# A minibinder for a helix-turn-helix regulator

Our target is a helix-turn-helix transcriptional regulator from Hyphomicrobiales.

Target sequence: MLYGALTAIQEDGASLRRDEALAVLADSLLREHPLETLPAVPAAIRLVQEVIDDDPTAPVTLAELARASGLSRFQVVRGFSHAFGLTPHAYLVQRRIDLARQLITGGAALADAALDSGFADQSHVTRHFVRRFGFPPGALSAVAI

Starting binder: LSFAALARFLGPRRFRELAERLQRPLIPYLDSLPDNPPPEELARADSAVEAFWEIERVAEKAEAEEE

In silico complex, binder last:
């Protein structure tokens, strides 16, 4: 079923149920082989990083990262994950959280920090921040003084 | 059955746990592929990474909703 979603993305004339195909792909991906290597950062992957770092609040897509680097989408994800230990999306979110952290440390109100770092609102950044760091952003402000 | 519907059903915490479990084998799968795979395999790999991009986006959005 997930293979069918892959096919449907690539072909206009093939009518496959995308959601069912995603379930099959997810099941096939439960088999895993750990990686331990940390390769050098290829120039194409540095371009991906630069697109994200230039404006982490921008709504970037995987297709845009692929175009900017000249890589296929899977090559972007594979290469970026090798170089940074994070998927490109996880890295993007990390950059937004880091920006929010900097704004709060600098004295910004949480609501302002949320908007200025690319989150929808204060509740959005607070929940994501807590999930990621294990403490609320308010505690960071208290520490950073 | 969409990722957004699944996230609503499971809640953000359980959906994030599912997403992380699915993501863990993704890189090993991609590493099993040659740099220039046959068209069918290329399409599957590209669709897989697009799916995980969407899964990550849905998980982030679901976490903004308190459950």

Every structure and binding effect here is computed rather than measured.

## Helix 2 and the middle of helix 3

We begin by giving the binder R24P/I27N/F52Y. With these mutations in place, predicted binding falls. I27, on helix 2, rests against the target's S81, and the polar asparagine gives up that contact. Positions 24 and 52 have no lasting contact before or after, but a proline can strain a helix, so the loss may have several causes. We keep the starting design.

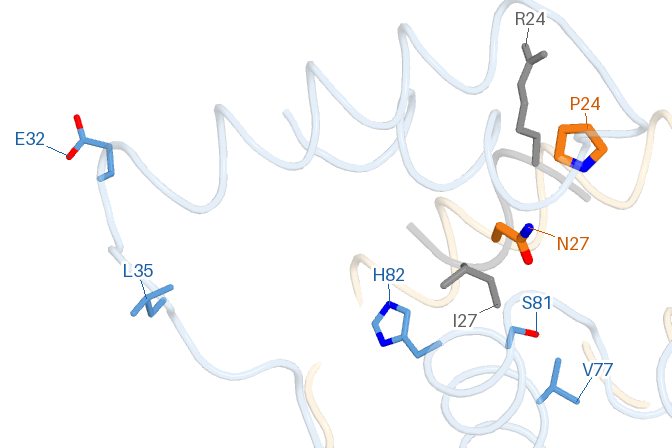
Binder mutations I27N and R24P near target V77, S81 and H82, with old side chains gray, new ones orange and target residues blue. Each close-up shows one of several predicted models, with close polar atoms joined by dashes; the description keeps to bonds found in a majority of the models.

Round two brings I27M/V49A/R57E, and predicted affinity improves. Methionine keeps position 27 against the target's S81. On helix 3, the smaller A49 lets go of target L62 but still meets R73, F74 and V77. E57 settles against target H89, which the arginine only grazed, and binder F52 and E56 now reach target T87. Perhaps the helix seats better, though we can't credit any one mutation. This becomes the running best.

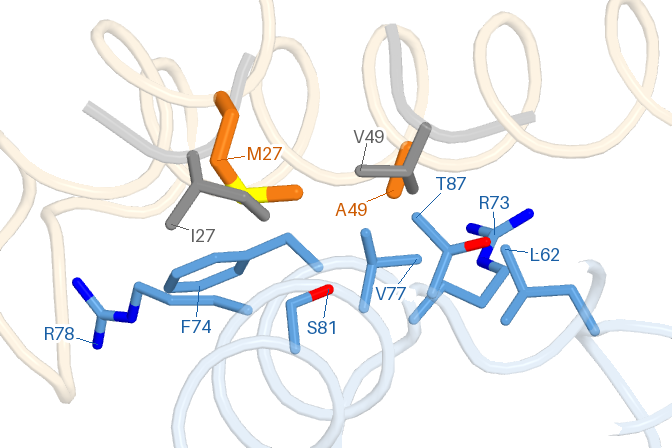
V49A and I27M with target L62, R73, F74, V77 and S81.

## Around the target's R73, F74 and R78

Next comes D35N/D46P/E50L. After these mutations, the binder is predicted to bind far more loosely. It can't be placed reliably on the target, so we reason from what is removed. D35, in the binder's loop, forms a salt bridge with target R78, while D46 and E50 both pair with target R73. D46 also hydrogen-bonds to the backbone of target R73 and F74. Losing these acids, and putting proline into helix 3, plausibly dismantles an anchor.

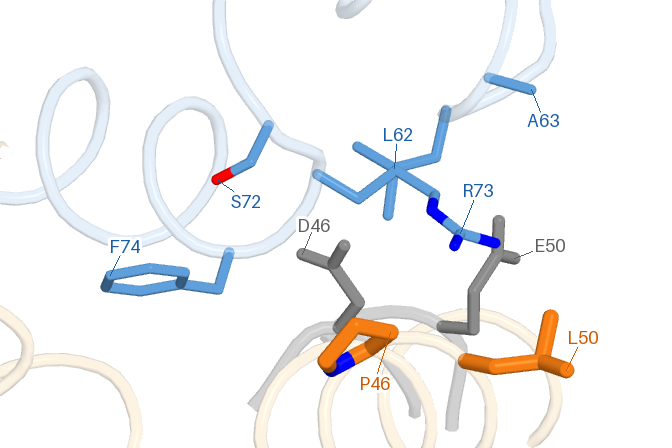
E50L and D46P, laid onto the earlier design's pose, beside target L62, R73 and F74.

Round four sets L1M/L30Y/E67Q against the running best, and its predicted binding is better. Like the leucine, Y30 touches target F74 and V77 and makes a backbone hydrogen bond to R78, but it also leans against that arginine. Binder M27 gains target R78 and H82, while A49 slips off target F74 and V77. Neither new terminal residue holds the target, so the broad aromatic ring is a tempting explanation, although it isn't tested alone. We carry all three forward.

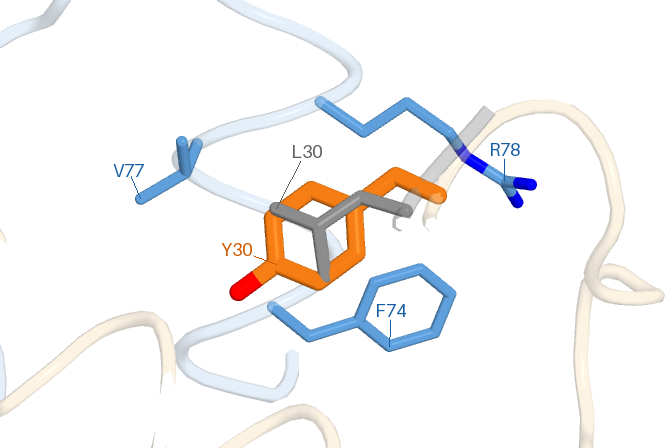
L30Y with target F74, V77 and R78.

Following E50M/W53M/E56L, the binder is expected to bind much more weakly, and no trustworthy pose emerges. Look at what W53 does in the running best: from the middle of helix 3, it spans target V60, T61, L62, L65, P88 and H89. A slender methionine probably can't cover that largely nonpolar surface. The variant also forfeits E50's salt bridge to target R73 and E56's hydrogen bond to target T87.

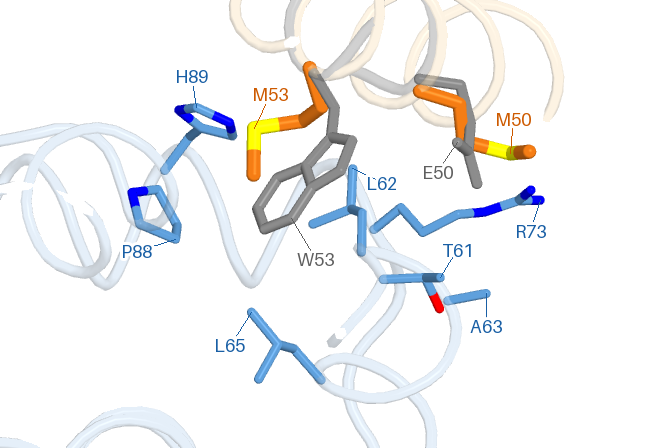
W53M and E50M, laid onto the earlier design's pose, with target L62, L65, R73, P88 and H89.

The binder bearing M27I/Y30L/E50S is predicted to stick about as well as the running best. I27 only skims target V77 and S81, whereas the methionine lies against R78, S81 and H82. L30 matches the tyrosine's contacts, which cautions us against crediting that ring too much. S50 trades the salt bridge with target R73 for a hydrogen bond, so in this combination the charge is dispensable. The running best stays.

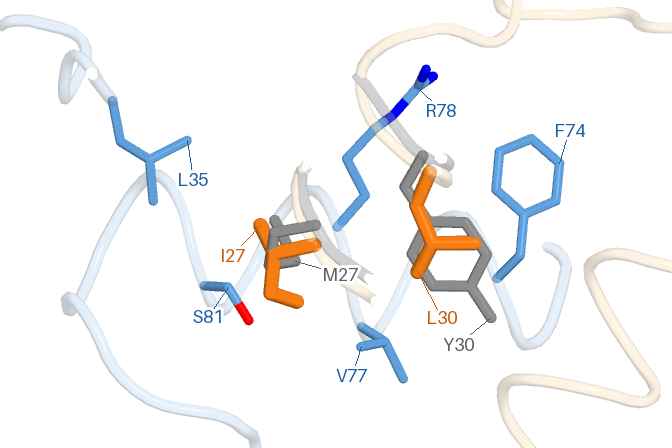
Y30L and M27I near target F74, V77, R78 and S81, with the old binder laid onto the new pose.

## Along helix 3 and the target's histidines

With L26R/A45L/E60Q in place, predicted binding falls sharply. E60 sits against target V93 and hydrogen-bonds to H124 and H128; glutamine, although nearly the same shape, merely brushes them. That suggests these histidines prefer a carboxylate partner. The other mutations may contribute: L45 brings more bulk to the same contact with target F74, and R26, as marginal to target V77 as the leucine, adds positive charge near an arginine-rich surface.

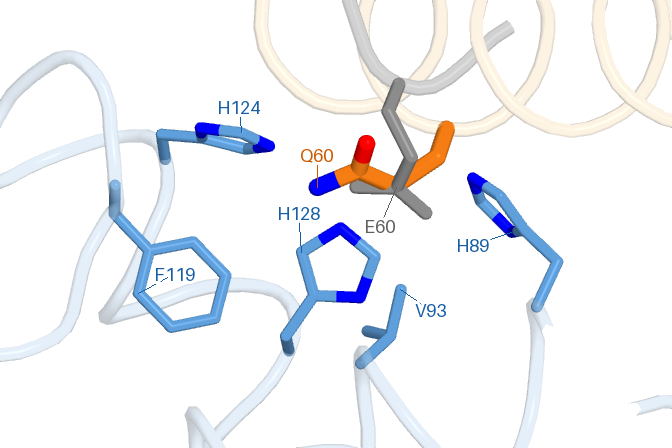
E60Q with target H89, V93, H124 and H128.

Round eight is W53Y/E63Q, and predicted affinity worsens. Tyrosine keeps target T61, L62 and H89 and hydrogen-bonds to the backbone of V60, but it no longer reaches L65 or P88. The new bond may be poor compensation for the larger ring system. Meanwhile Q63 still touches target R127, but loses the glutamate's backbone hydrogen bond there and its salt bridge to target R131.

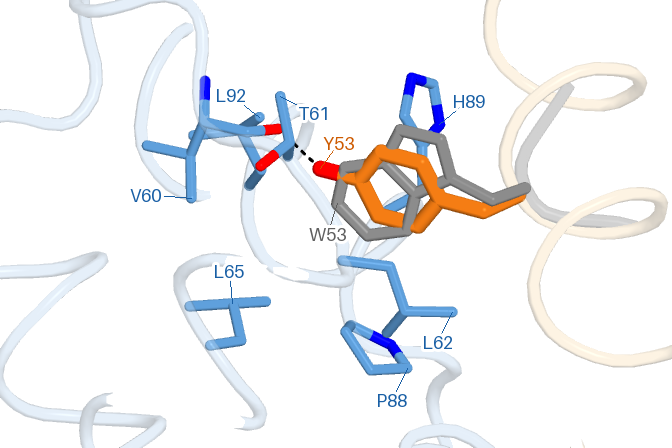
W53Y among target V60, T61, L62, L65, P88 and H89.

After L26I/D31S/A45S, the binder is predicted to bind more loosely. D31, on helix 2, hydrogen-bonds to target H82; the shorter serine drops that bond and just grazes target R78. Binder M27 loses H82 as well. S45 still meets target F74, though a hydroxyl is a less natural neighbour for that ring, and I26 drifts clear of target V77. The weakened hold on H82 is one plausible cause.

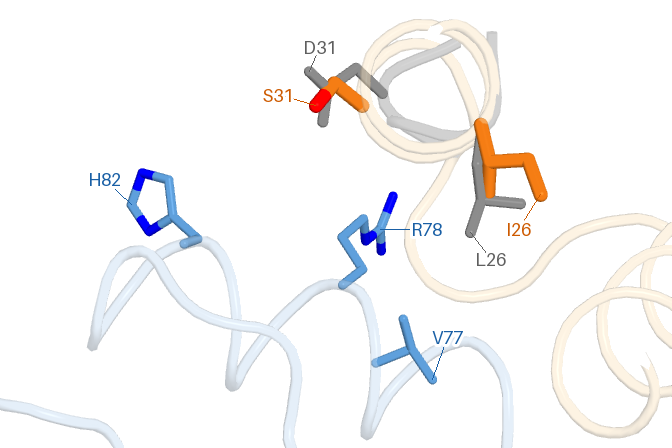
D31S and L26I near target V77, R78 and H82.

Now we compare E50H/E57H with the running best, and its binding is predicted to be far worse. H50 abandons target R73 and only skims L62. H57 stays against target H89 but loses the glutamate's hydrogen bond. Recall that serine at 50 is tolerated while bonding to R73, so the trouble may be the loss of polar partners for both target residues, beyond the loss of charge.

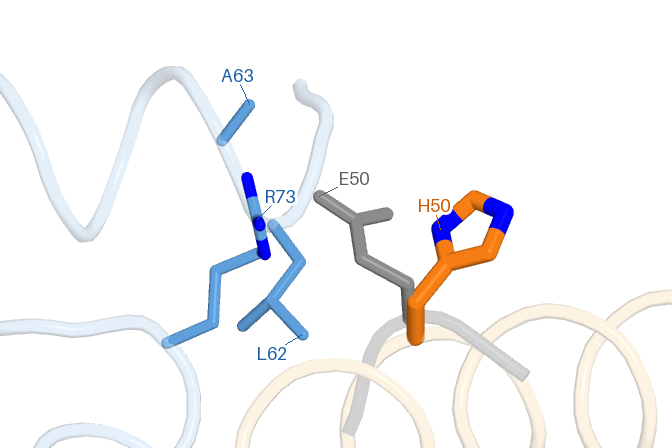
E50H with target L62, A63 and R73.

Following E50M/E63W, predicted binding is weaker. M50 lies along target R73 but offers it no polar partner. Near the end of helix 3, W63 keeps the backbone hydrogen bond to target R127 and spreads over R127, H128 and R131, at the cost of the salt bridge to R131. Broader contact apparently doesn't make up for the polar interactions this pair gives away.

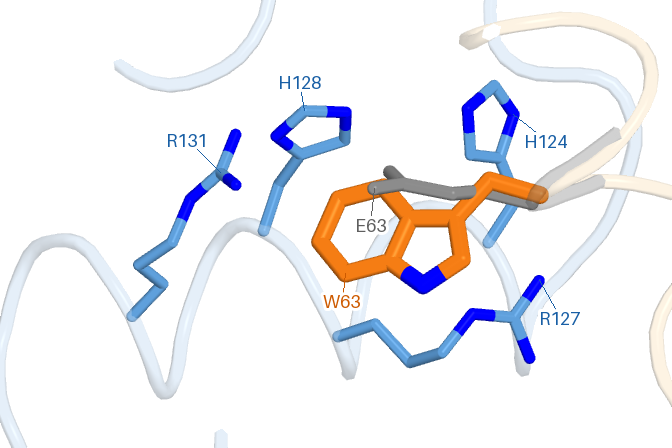
E63W with target H124, R127, H128 and R131.

## The side chains facing the target's F74

The binder bearing P25L/L33M is predicted to stick better than the running best. In the loop, M33 does what the leucine does, touching target F74 and making a backbone hydrogen bond to R78. Position 25 stays off the target, but replacing proline may steady helix 2. Binder Q23 gains target T87, while M27 loses target H82 and E63 loses its salt bridge to target R131. The contacts alone don't explain the gain. This is our new running best.

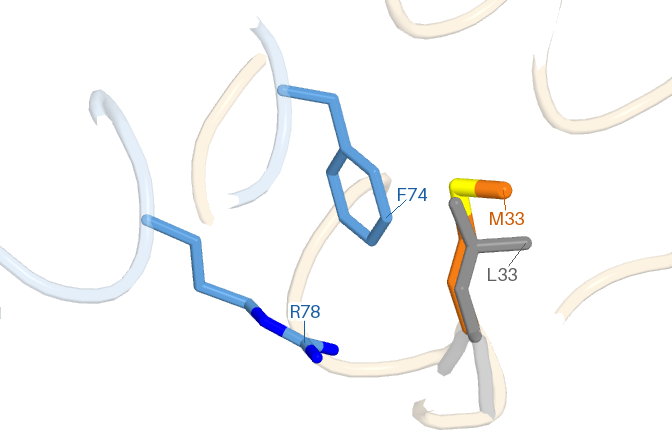
L33M beside target F74 and R78, with the old binder laid onto the new pose.

With M1F/A45I in place, predicted binding falls. Position 1 stays away from the target, and I45 touches target F74 just as alanine does. Binder A49 even regains F74, so the contacts give no clear reason. Leucine, serine and isoleucine at 45 have now each appeared in poorer variants. That hints at a preference for a small, nonpolar, helix-friendly residue, though other mutations always come along.

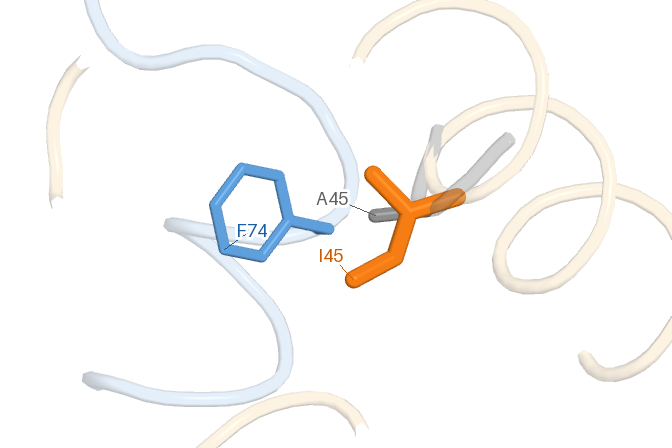
A45I against target F74.

Round fourteen is L10A/A49L/E66I, and predicted affinity worsens greatly. A49 touches target R73; leucine instead meets target F74 and V77, the binder shifts, and its Y30 loses those same residues. Since the smaller valine shares this patch with position 30 in the starting design, leucine may simply crowd it. Neither A10 nor I66 holds the target, although trimming L10 in helix 1 could loosen the binder's own fold.

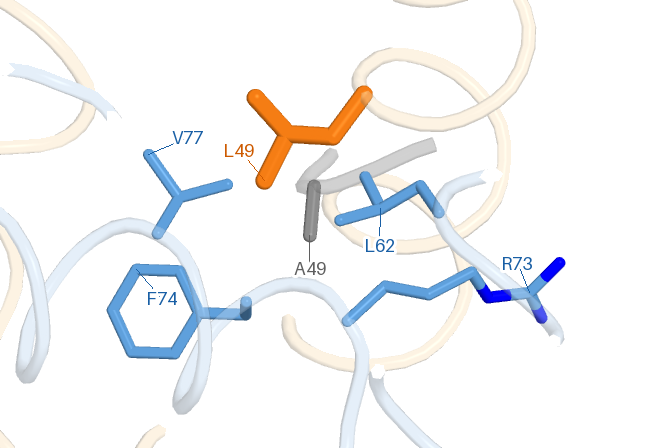
A49L among target L62, R73, F74 and V77.

## Polar contacts at the target's R73 and T87

After R24L/D46T/E63Q, the binder is expected to bind far more loosely. T46 still touches target R73, but the salt bridge is gone, as are the hydrogen bonds to the backbone of target R73 and F74. That is probably a major cost. Q63 also loses its backbone bond to target R127, and binder R16 comes near that arginine, like charge against like. Position 24 remains out of contact.

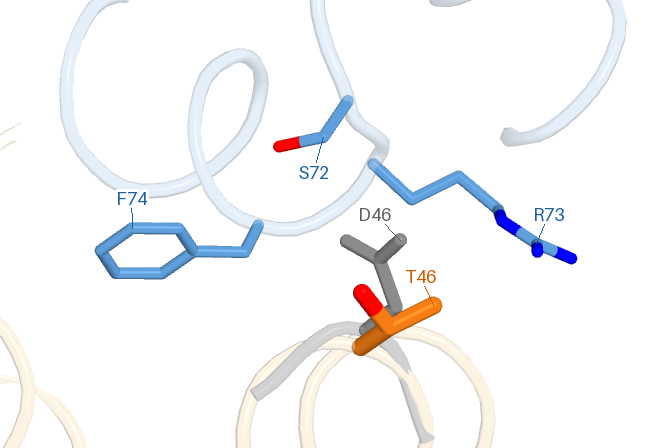
D46T with target S72, R73 and F74.

We next weigh D46Q/E50Q/A64K against the running best, and its predicted binding is far worse. Q46 touches target S72 and keeps a hydrogen bond to R73's backbone, and Q50 only brushes that arginine, leaving it without either salt bridge. K64 exchanges alanine's contact with target H124 for a salt bridge to target D121. The binder shifts, and its D31 loses target H82. A new charge pair at the edge seemingly can't replace the central ones.

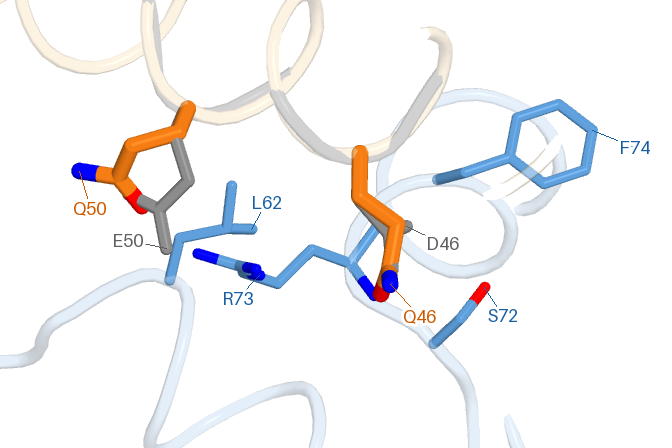
D46Q and E50Q near target S72, R73 and F74, with the old binder laid onto the new pose.

Following R14Y/Q23T, the binder is expected to bind much more weakly. Q23 rests against target T87, which the shorter threonine hardly reaches. Position 14 has no lasting target contact either way, and some contacts elsewhere are actually gained. So small a loss doesn't account for so large a drop; both mutations lie in helix 2 and might disturb the binder itself.

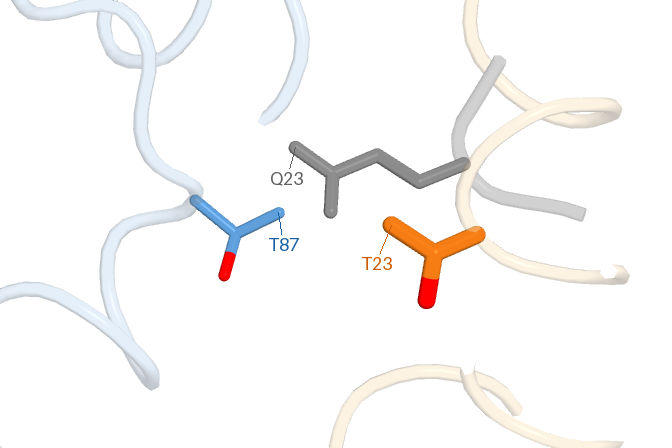
Q23T beside target T87.

## The whole interface

The best design overall comes from round twelve and carries L1M/P25L/I27M/L30Y/L33M/V49A/R57E/E67Q. It is predicted to bind far better than the starting binder, with a confidently modelled interface.

Final binder: MSFAALARFLGPRRFRELAERLQRLLMPYYDSMPDNPPPEELARADSAAEAFWEIEEVAEKAEAEEQ

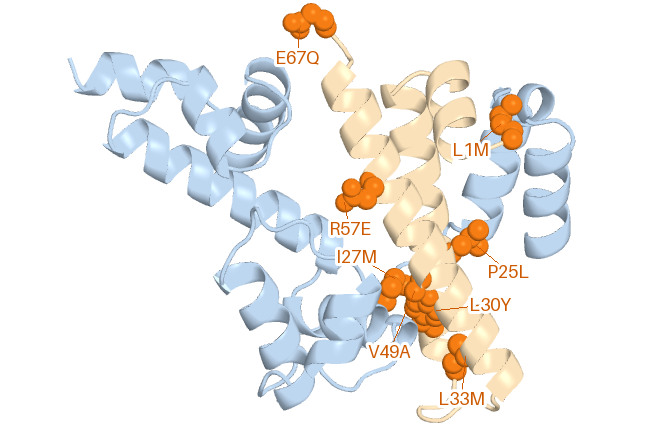
The final complex, with the target pale blue, the binder pale orange and side chains that differ from the start shown as orange spheres.

So what does this target want? Our mutations always come in groups, so these preferences are inferences. The predictions favor acids facing the target's arginines: binder D46 at R73 and the backbone beside it, and D35 at R78. Binder position 50 needs a polar partner for target R73, with glutamate retained and serine tolerated in one combination. They also favor carboxylates at the target's histidines, with binder D31 at H82, E57 at H89, and E60 at H124 and H128.

For nonpolar contact, the predictions favor tryptophan at binder position 53, covering the target patch around L62, L65 and P88. Target F74 is best surrounded by the binder's Y30 or L30, M33, P37 and L42, with small alanines at 45 and 49. A nonpolar residue at binder position 27 suits target S81. At the margins, they favor keeping binder Q23 and E56 at target T87, and E63 at target R127.

Finally, the predictions argue against replacing D46 or E60 with neutral residues, shrinking W53, adding bulk at 45 or 49, and putting proline into the binder's helices.